# Reading a nanobody interface through its side chains

The starting design was a 116-residue nanobody modelled against S-adenosylmethionine decarboxylase proenzyme. Every structure and outcome described here came from computation, and none from a laboratory measurement.

Target sequence: MQAKIWNHSEWIKETQSKKLRQFFDEVLDKCGFHILDVTEHHFKPQGYTCLYLLSESHFAIHTFPEYGKSYIELSSCNMEYYKRFIELIKDL

Starting nanobody: QLQLVESGGGLVQAGGSLRLSCTASGSGYAMGWFRQGPGKEREFVAVIRTIRGRTYYVDSVKGRFTISRDNAKNTLYLQMNSLKSEDTAVYYCAALRLRADGEDYWGKGTRVTVSS

In silico complex, binder last:
């Protein structure tokens, strides 16, 4: 069997790290991902990066408060959980 | 096109209560209430997130206002208690979109007047 990876990325409006963590912790859990570790860094003078290590995947958040938006990326080799993520956020 | 229709505004005496309703044809990342007082810019009042229902409020209404949502009826509520004259405003319902290029949707507003 060969590994297959599905990737999704997009720009979103929210830039506050607490709101982003609360929201995506819930989204990832609801999709079936297990969060194994989370690494965060707050940049000076501003900006935030958050990397989620998931059991079969990773998820990243990069904030750009100076532009009022953040970039998210999901990379997953679990097609089912990936599809749930896409379906969950597509109407939001 | 997502449509939002507010109701429940009116005249109420200070210390009184009102419940605003917003019927929506859909939702966003979050649903919220904003208000615009006379001569002021529109300001945030309360928001509820659609996935787990977490709520956030502006400090001036904490403990007095409660936002809630009935998913079955696609209806957003704002229970306003202990109303003050500074709460006088046009209240707008909003559906806030997650995507950066997504346009937020706004209702046309319902007027709340608090008399002393």
């Amino acid at each position: 069997m060969q590994a297959k990876i599905w990737n999704h990325s997009e720009w979103i409006k929210e830039t506050q790290s607490k709101k982003l963590r609360q929201f995506f912790d819930e989204v990832l859990d609801k999709c079936g991902f297990h969060i194994l570790d989370v690494t965060e860094h707050h940049f000076k003078p501003q900006g935030y990066t958050c990397l989620y290590l998931l059991s079969e995947s990773h998820f990243a958040i990069h904030t750009f408060p100076e532009y009022g938006k953040s970039y998210i990326e999901l990379s997953s080799c679990n097609m089912e959980y990936y599809k749930r993520f896409i379906e969950l956020i597509k109407d939001l | 096109q997502l449509q939002l229709v507010e109701s429940g505004g009116g005249l109420v005496q200070a210390g009184g209560s009102l419940r605003l309703s917003c019927t929506a044809s859909g939702s966003g990342y979050a649903m919220g209430w904003f208000r615009q007082g006379p001569g002021k810019e529109r300001e945030f009042v309360a928001v509820i997130r659609t996935i787990r229902g977490r709520t956030y409020y502006v400090d001036s209404v904490k403990g007095r206002f409660t936002i809630s949502r009935d998913n079955a009826k696609n209806t957003l509520y704002l229970q306003m208690n202990s109303l003050k004259s500074e709460d006088t405003a046009v209240y707008y319902c909003a559906a806030l979109r997650l995507r950066a290029d997504g346009e937020d949707y706004w209702g046309k507003g319902t007027r709340v007047t608090v008399s002393s």

Residues are numbered sequentially along each chain, with no antibody numbering scheme. All three binding loops reached the target. In the first, CDR1, Tyr29 rested against target Phe23 and Leu92. CDR2 lay along a target helix, with Arg49 and Ile51 against Phe23, while Arg52 and Arg54 formed salt bridges to target Asp29 and Glu26, respectively. In CDR3, Arg97, Leu98 and Ala100 made hydrogen bonds to the target's backbone, around its terminal Leu92 and the stretch from Trp11 to Lys13.

Each step was made on, and compared with, the best design so far, called the parent sequence.

## Step 1: Tyr29 to Gln and Ala100 to Lys

With Tyr29 to Gln and Ala100 to Lys, predicted affinity went down. The variant could not be placed reliably on the target. It removed the ring that had covered target Phe23 and Leu92 and added a positive charge near target Lys69, and either change could have been responsible.

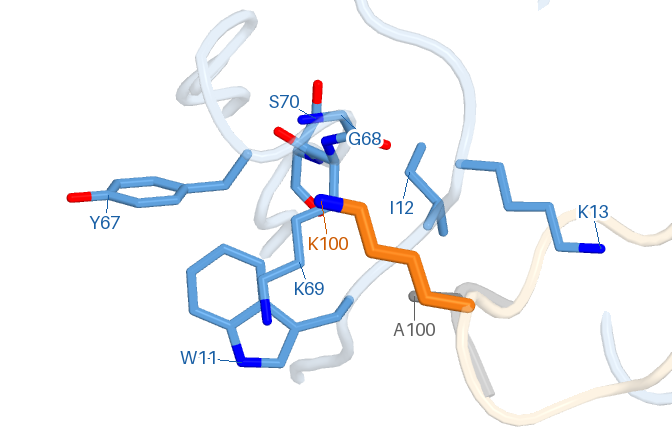
Ala100 to Lys laid onto the parent's pose, with the old side chain gray, the new one orange, and target residues including Trp11, Ile12 and Lys69 blue. Only one of the repeated predictions is pictured each time, with dashes for its possible hydrogen bonds; a bond that most other predictions lack is treated as absent in the text.

## Step 2: Leu96 to Tyr and Arg99 to Ser

Binding-wise, the variant with Leu96 to Tyr and Arg99 to Ser was predicted to be impaired, and its pose was uncertain. Leu96 had made no consistent target contact and Arg99 had only brushed the surface, so the contacts did not explain the loss. The pair may have disturbed the shape of CDR3.

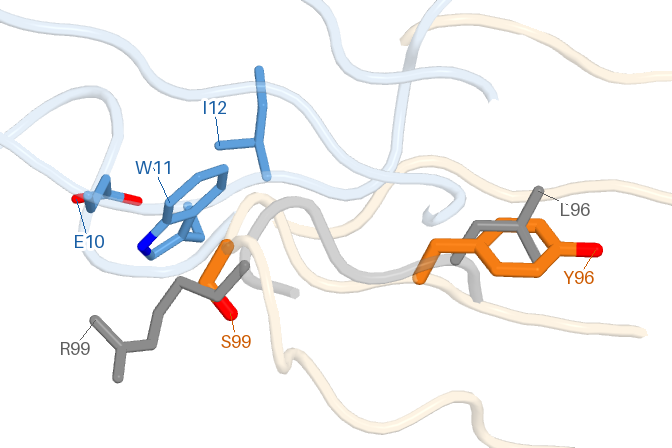
Leu96 to Tyr and Arg99 to Ser laid onto the parent's pose, with target Glu10, Trp11 and Ile12.

## Step 3: Arg52 to Asn and Gly102 to Glu

For the variant with Arg52 to Asn and Gly102 to Glu, predicted binding improved greatly, and it became the parent sequence. Asn52 stayed against target Glu26 but gave up the salt bridge to Asp29, while Glu102 kept glycine's backbone hydrogen bond to target Lys13.

Binder Ile51 gained contact with target Glu26 and Lys30, Thr50 took over from Tyr29 against target Leu92, and Arg54 lost its salt bridge. A shorter residue at 52 may have let CDR2 settle against the helix, although neither replacement was tested alone.

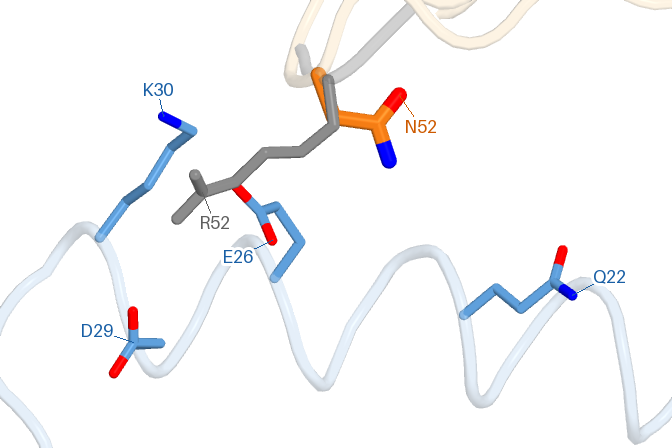
Arg52 to Asn beside target Gln22, Glu26, Asp29 and Lys30.

## Step 4: Arg97 to Pro

Arg97 to Pro yielded a binder expected to grip the target less firmly than the parent sequence. Arginine had hydrogen-bonded to target Lys13 and the backbone of Asp91 while leaning on Leu92. Proline, which cannot donate a hydrogen bond, only grazed that site, and neighboring binder Leu98 lost contact with target Phe23.

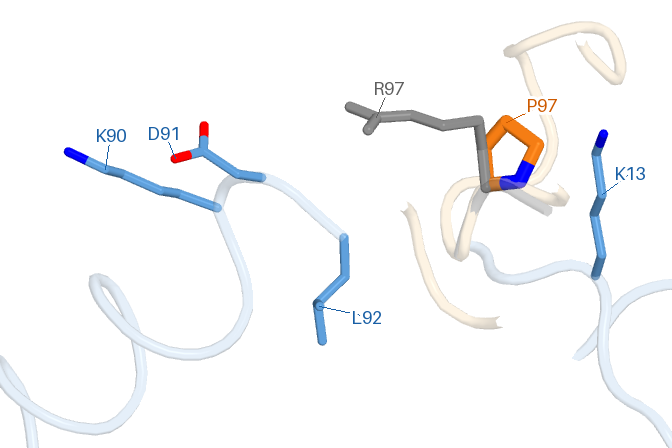
Arg97 to Pro beside target Lys13, Asp91 and Leu92.

## Step 5: Ala100 to Glu

With Ala100 to Glu, predicted affinity stayed about level, and the replacement was not kept. Glutamate preserved the backbone hydrogen bond to target Trp11 and the packing against Trp11, Ile12 and Lys69. A contact made through the backbone probably left some freedom in the side chain.

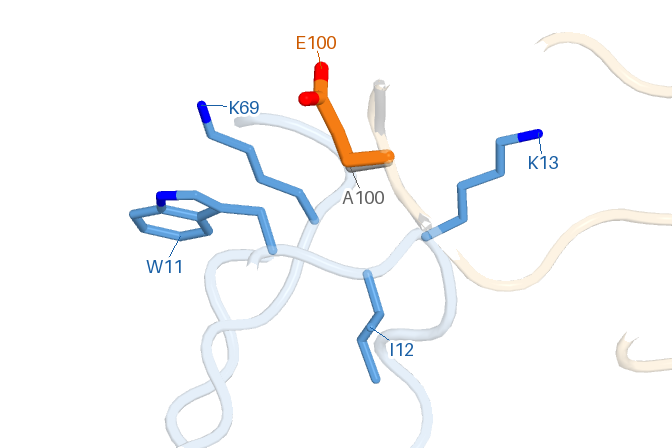
Ala100 to Glu beside target Trp11, Ile12 and Lys69.

## Step 6: Arg97 to Gly

Binding-wise, the Arg97 to Gly variant was predicted to be severely impaired, with no dependable pose. Glycine removed the side chain that had reached target Asp91 and Leu92. It may also have made CDR3 more flexible, which could explain a larger loss than with rigid proline.

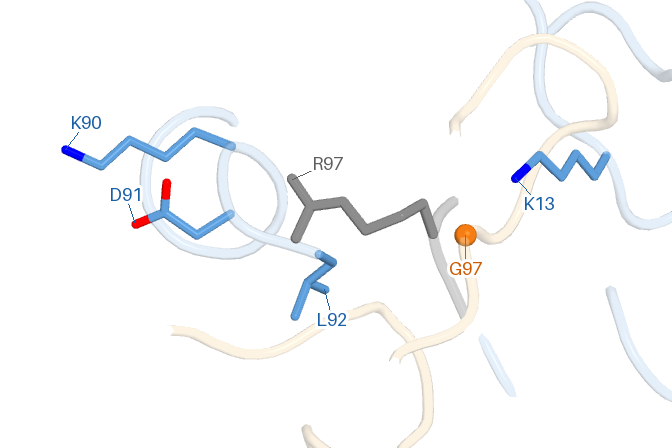
Arg97 to Gly laid onto the parent's pose, with target Lys13, Asp91 and Leu92.

## Step 7: Gly28 to Pro and Ala100 to Val

For the variant with Gly28 to Pro and Ala100 to Val, modelled binding was essentially unchanged, and the parent sequence stood. Proline, like glycine, only skimmed target Asp91 and Leu92. Valine kept the backbone bond to target Trp11 and traded contact with Lys69 for Lys13, again suggesting tolerance at binder position 100.

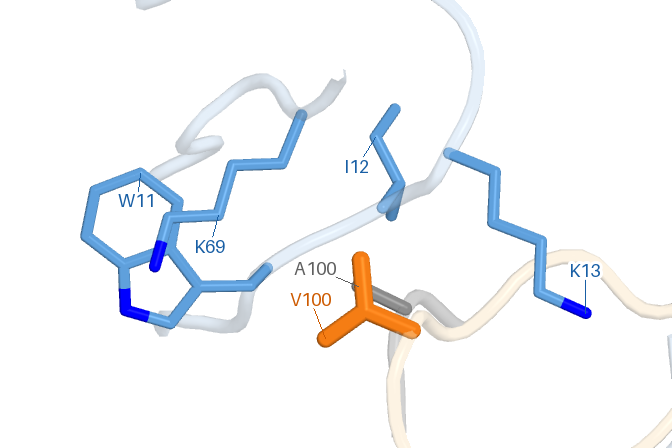
Ala100 to Val beside target Trp11, Ile12, Lys13 and Lys69.

## Step 8: Arg97 to Val and Ala100 to Ile

With Arg97 to Val and Ala100 to Ile, predicted affinity fell sharply. Ile100 retained alanine's contacts and added target Lys13, whereas Val97 lost arginine's hydrogen bonds and scarcely reached the target. Given the earlier steps, position 97 was the likelier cause.

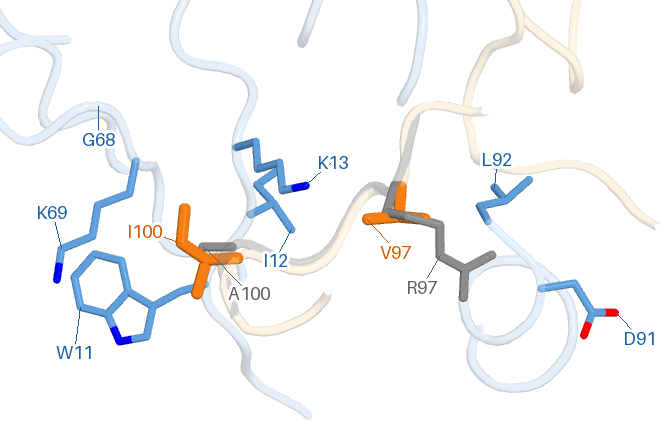
Arg97 to Val and Ala100 to Ile, with target Trp11, Lys13, Asp91 and Leu92.

## Step 9: Thr50 to Asp

Thr50 to Asp yielded a binder predicted to hold the target far less firmly, with no reliable placement. Threonine had sat against target Leu92. A charged carboxylate is costly to strip of water, so it was probably a poor neighbor for that hydrophobic side chain.

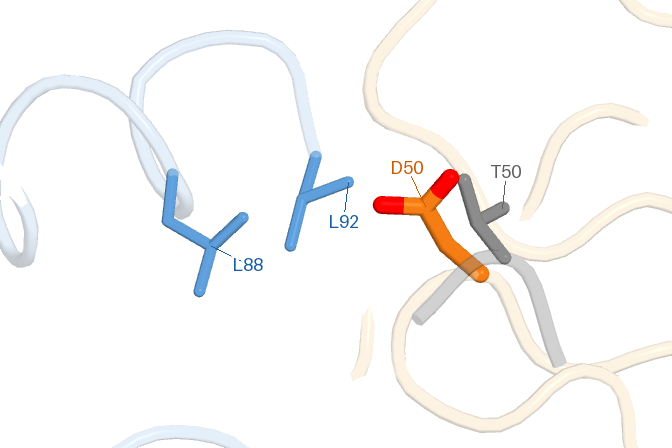
Thr50 to Asp laid onto the parent's pose, with target Leu88 and Leu92.

## Step 10: Gly28 to Ile and Glu103 to Asp

In binding terms, the variant with Gly28 to Ile and Glu103 to Asp was predicted to be impaired. Both positions hardly touched the target before or after. Among several shifts elsewhere, binder Arg97 lost its hydrogen bonds to target Lys13 and Asp91, so the cost may have been indirect.

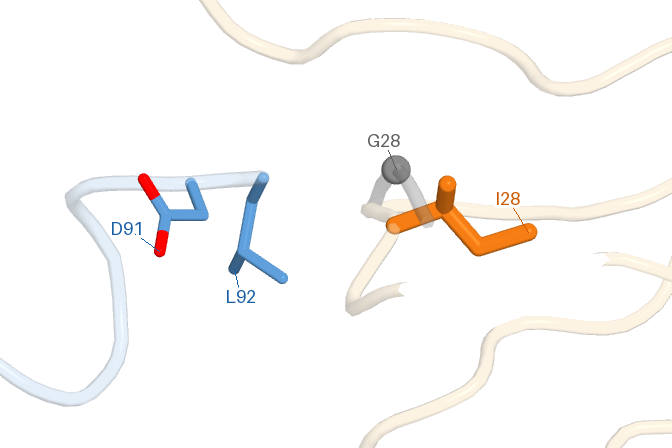
Gly28 to Ile beside target Asp91 and Leu92.

## Step 11: Tyr29 to Lys

For the Tyr29 to Lys variant, computed binding deteriorated badly, and no convincing pose emerged. Tyrosine had lain against target Phe23, and a flexible, charged chain was probably a poor substitute for its ring. Made alone, this replacement tied the loss directly to binder position 29.

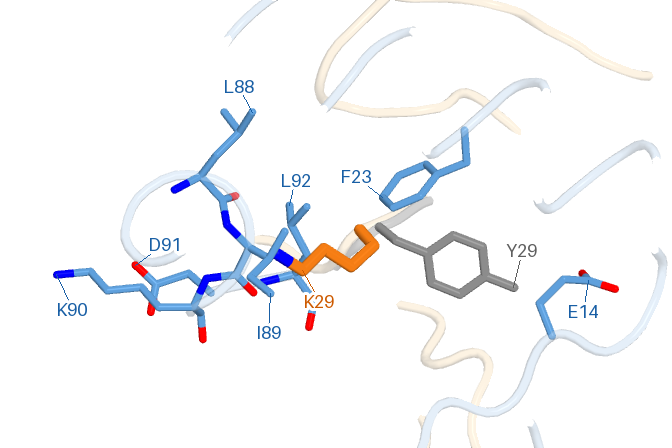
Tyr29 to Lys laid onto the parent's pose, with target Glu14, Phe23 and Leu92.

## Step 12: Arg97 to His

Arg97 to His yielded a binder expected to grip far less firmly than the parent sequence. Histidine still met target Leu92, but the hydrogen bonds to Lys13 and Asp91 were gone. Packing alone appeared insufficient here, suggesting that arginine's reach and polar tip mattered.

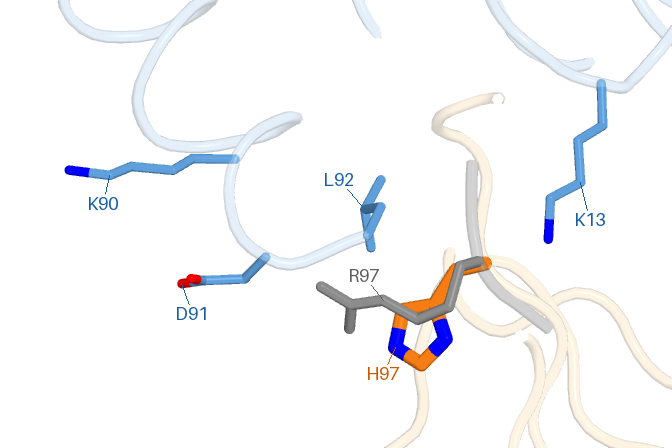
Arg97 to His beside target Lys13, Asp91 and Leu92.

## Step 13: Asn52 to Gly and Glu103 to Tyr

With Asn52 to Gly and Glu103 to Tyr, predicted affinity went up, and both were carried forward. Gly52 largely withdrew from target Glu26, and Tyr103, like glutamate, only brushed target Lys13.

Elsewhere, binder Tyr29 gained contact with target Glu14 and binder Arg54 with target Gln22, while CDR3 lost a hydrogen bond to target Lys13 and its contact with Phe23. The loops may have seated better overall, but the contacts did not single out either replacement.

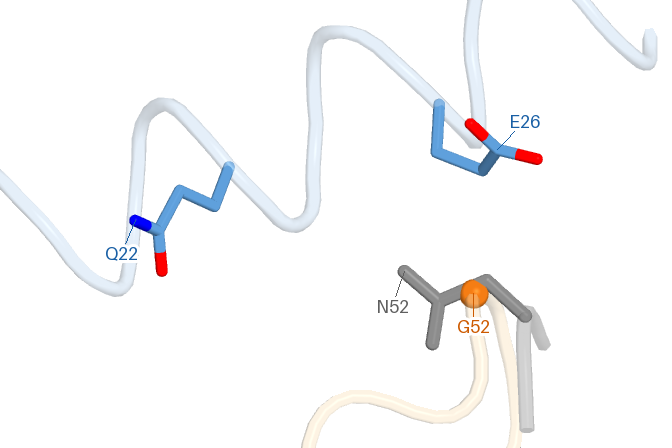
Asn52 to Gly beside target Gln22 and Glu26.

## Step 14: Tyr29 to Ile and Arg54 to Gln

Binding-wise, the variant with Tyr29 to Ile and Arg54 to Gln was modelled as impaired. Isoleucine stayed against target Phe23 but lost tyrosine's packing and hydrogen bond with Glu14. Gln54 bonded to target Glu26 in place of Gln22. New contacts from binder Arg99 to target Glu10, Ile89 and Lys90 apparently did not compensate.

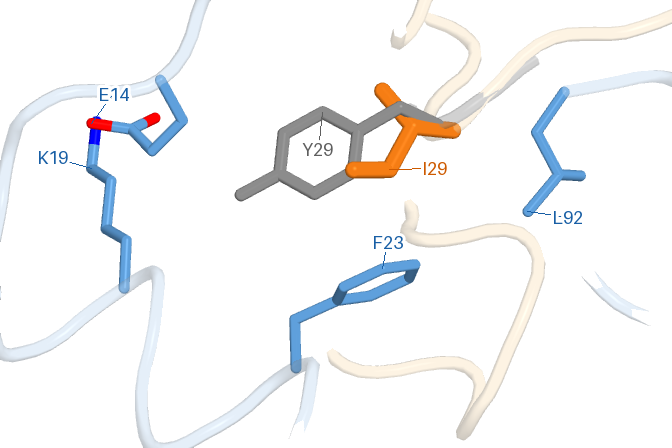
Tyr29 to Ile beside target Glu14, Phe23 and Leu92.

## Step 15: Tyr29 to Leu and Leu98 to Val

For the variant with Tyr29 to Leu and Leu98 to Val, predicted binding deteriorated sharply, leaving the pose unresolved. Leu29 had no hydroxyl to offer target Glu14. Leu98 had nestled against target Ile12 and Leu92, which the shorter valine may have struggled to reach. The two effects could not be separated.

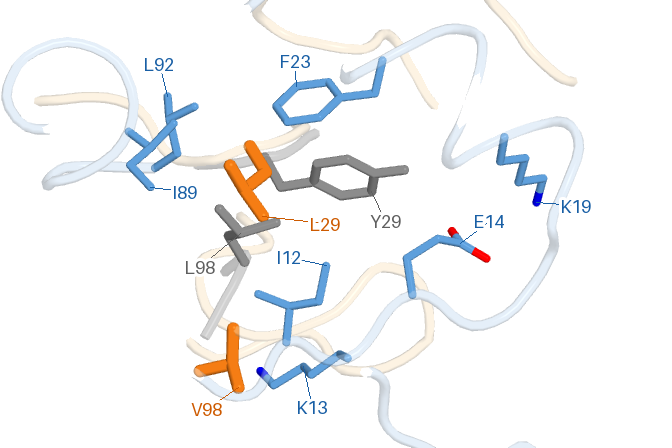
Tyr29 to Leu and Leu98 to Val laid onto the parent's pose, with target Ile12, Glu14, Phe23 and Leu92.

## Step 16: Thr50 to Ser and Arg54 to Pro

Thr50 to Ser and Arg54 to Pro yielded a binder predicted to hold on much less firmly, without a trustworthy pose. Serine offered less hydrophobic surface to target Leu92. Proline removed the side chain that had bonded to target Gln22 and may have distorted CDR2. Either could have contributed.

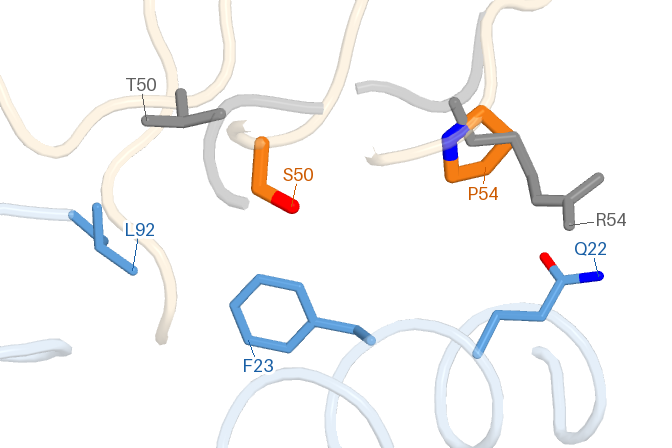
Thr50 to Ser and Arg54 to Pro laid onto the parent's pose, with target Gln22, Phe23 and Leu92.

## Step 17: Gly52 to Tyr

With Gly52 to Tyr, predicted affinity dropped. Where glycine had made little contact, tyrosine lay against target Glu26 and Lys30 and hydrogen-bonded to Asp29. However, binder Tyr29, Arg54 and Arg97 lost their packing against target Glu14, Gln22 and Leu92, respectively. Bulk here seemed to buy local contacts at the expense of the wider fit.

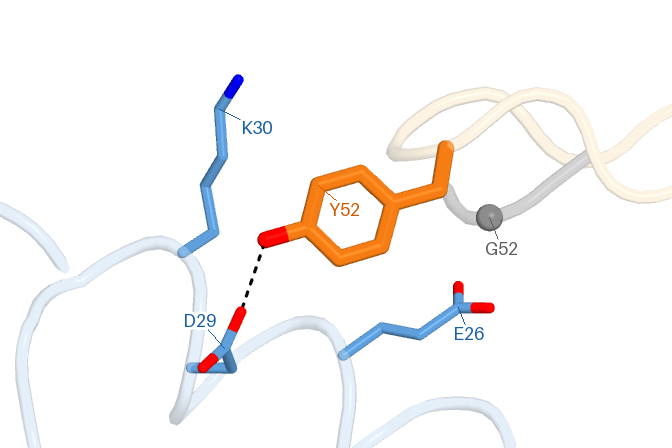
Gly52 to Tyr beside target Glu26, Asp29 and Lys30.

## Step 18: Gly28 to Trp and Tyr29 to Asn

In binding terms, the variant with Gly28 to Trp and Tyr29 to Asn was predicted to be heavily impaired, and could not be positioned with confidence. Losing the tyrosine that spanned target Glu14 and Phe23 was a plausible cause, although tryptophan might also have crowded target Asp91 and Leu92.

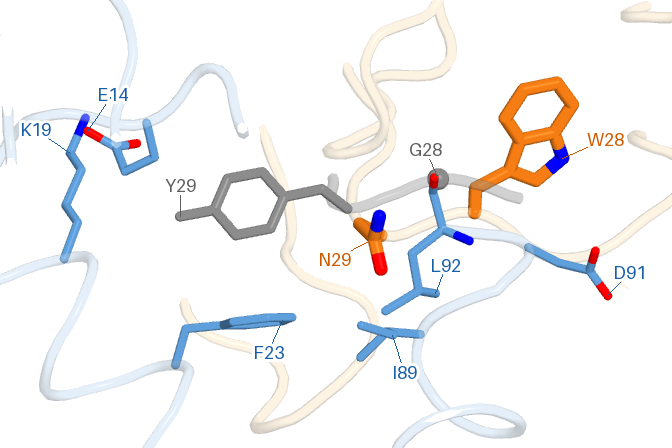
Gly28 to Trp and Tyr29 to Asn laid onto the parent's pose, with target Glu14, Phe23, Asp91 and Leu92.

## Step 19: Arg49 to Leu

For the Arg49 to Leu variant, predicted binding improved, and the replacement was kept. Arginine's hydrogen bond to target Gln22 gave way to packing against Gln22 and Phe23, whose aromatic ring probably suited a hydrophobic neighbor. Binder Arg99 also engaged target Glu10 and the backbone of Ile89 and Lys90, which may have helped offset contacts lost by binder Thr50, Tyr56 and Ala100.

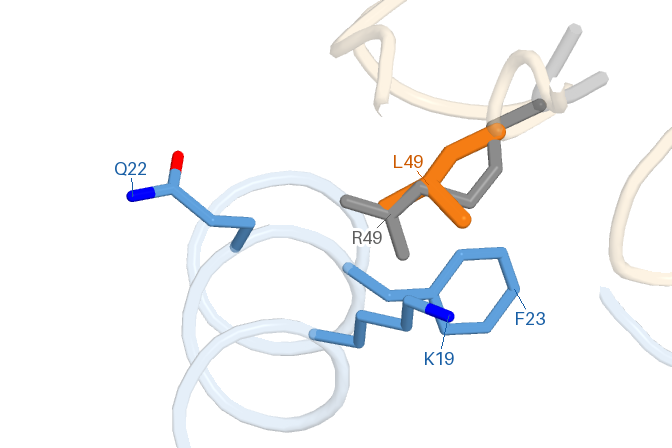
Arg49 to Leu beside target Lys19, Gln22 and Phe23.

## What this target wants from a binder

The best design overall came from step 19: QLQLVESGGGLVQAGGSLRLSCTASGSGYAMGWFRQGPGKEREFVAVILTIGGRTYYVDSVKGRFTISRDNAKNTLYLQMNSLKSEDTAVYYCAALRLRADEYDYWGKGTRVTVSS

It differed from the start by Arg49 to Leu, Arg52 to Gly, Gly102 to Glu and Glu103 to Tyr. Its interface was modelled with confidence, and its predicted binding was far better than that of the starting design.

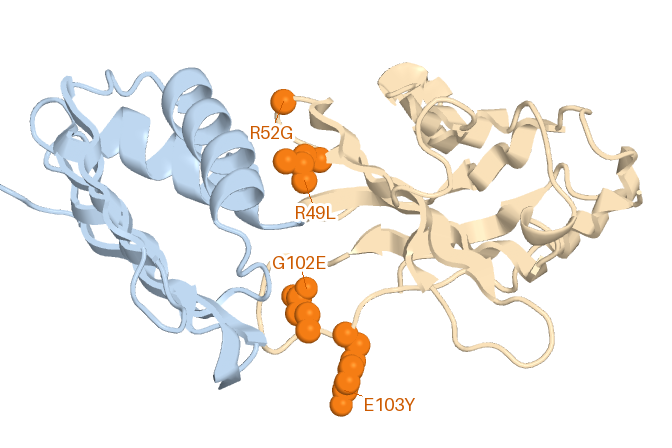
The whole final complex, with the target pale blue, the binder pale orange and the side chains that differ from the start as orange spheres.

The predictions favored hydrophobic cover over target Phe23 and Leu92, supplied by binder Tyr29, Leu49, Ile51 and Leu98. Tyrosine suited position 29, probably because it could also bond to target Glu14. In CDR3, they favored arginine at 97, reaching the backbone of target Asp91, alongside backbone pairing by Leu98 and Ala100 and a salt bridge from Asp104 to target Lys13. Binder position 100 accepted glutamate or valine, while position 52 appeared to do best when small.

The changes to avoid, by the same predictions, were replacing binder Arg97 or Tyr29, putting aspartate at 50, and adding a bulky ring at 52. Shortening Leu98 or replacing Arg54 also looked risky, although each was tried only alongside another replacement.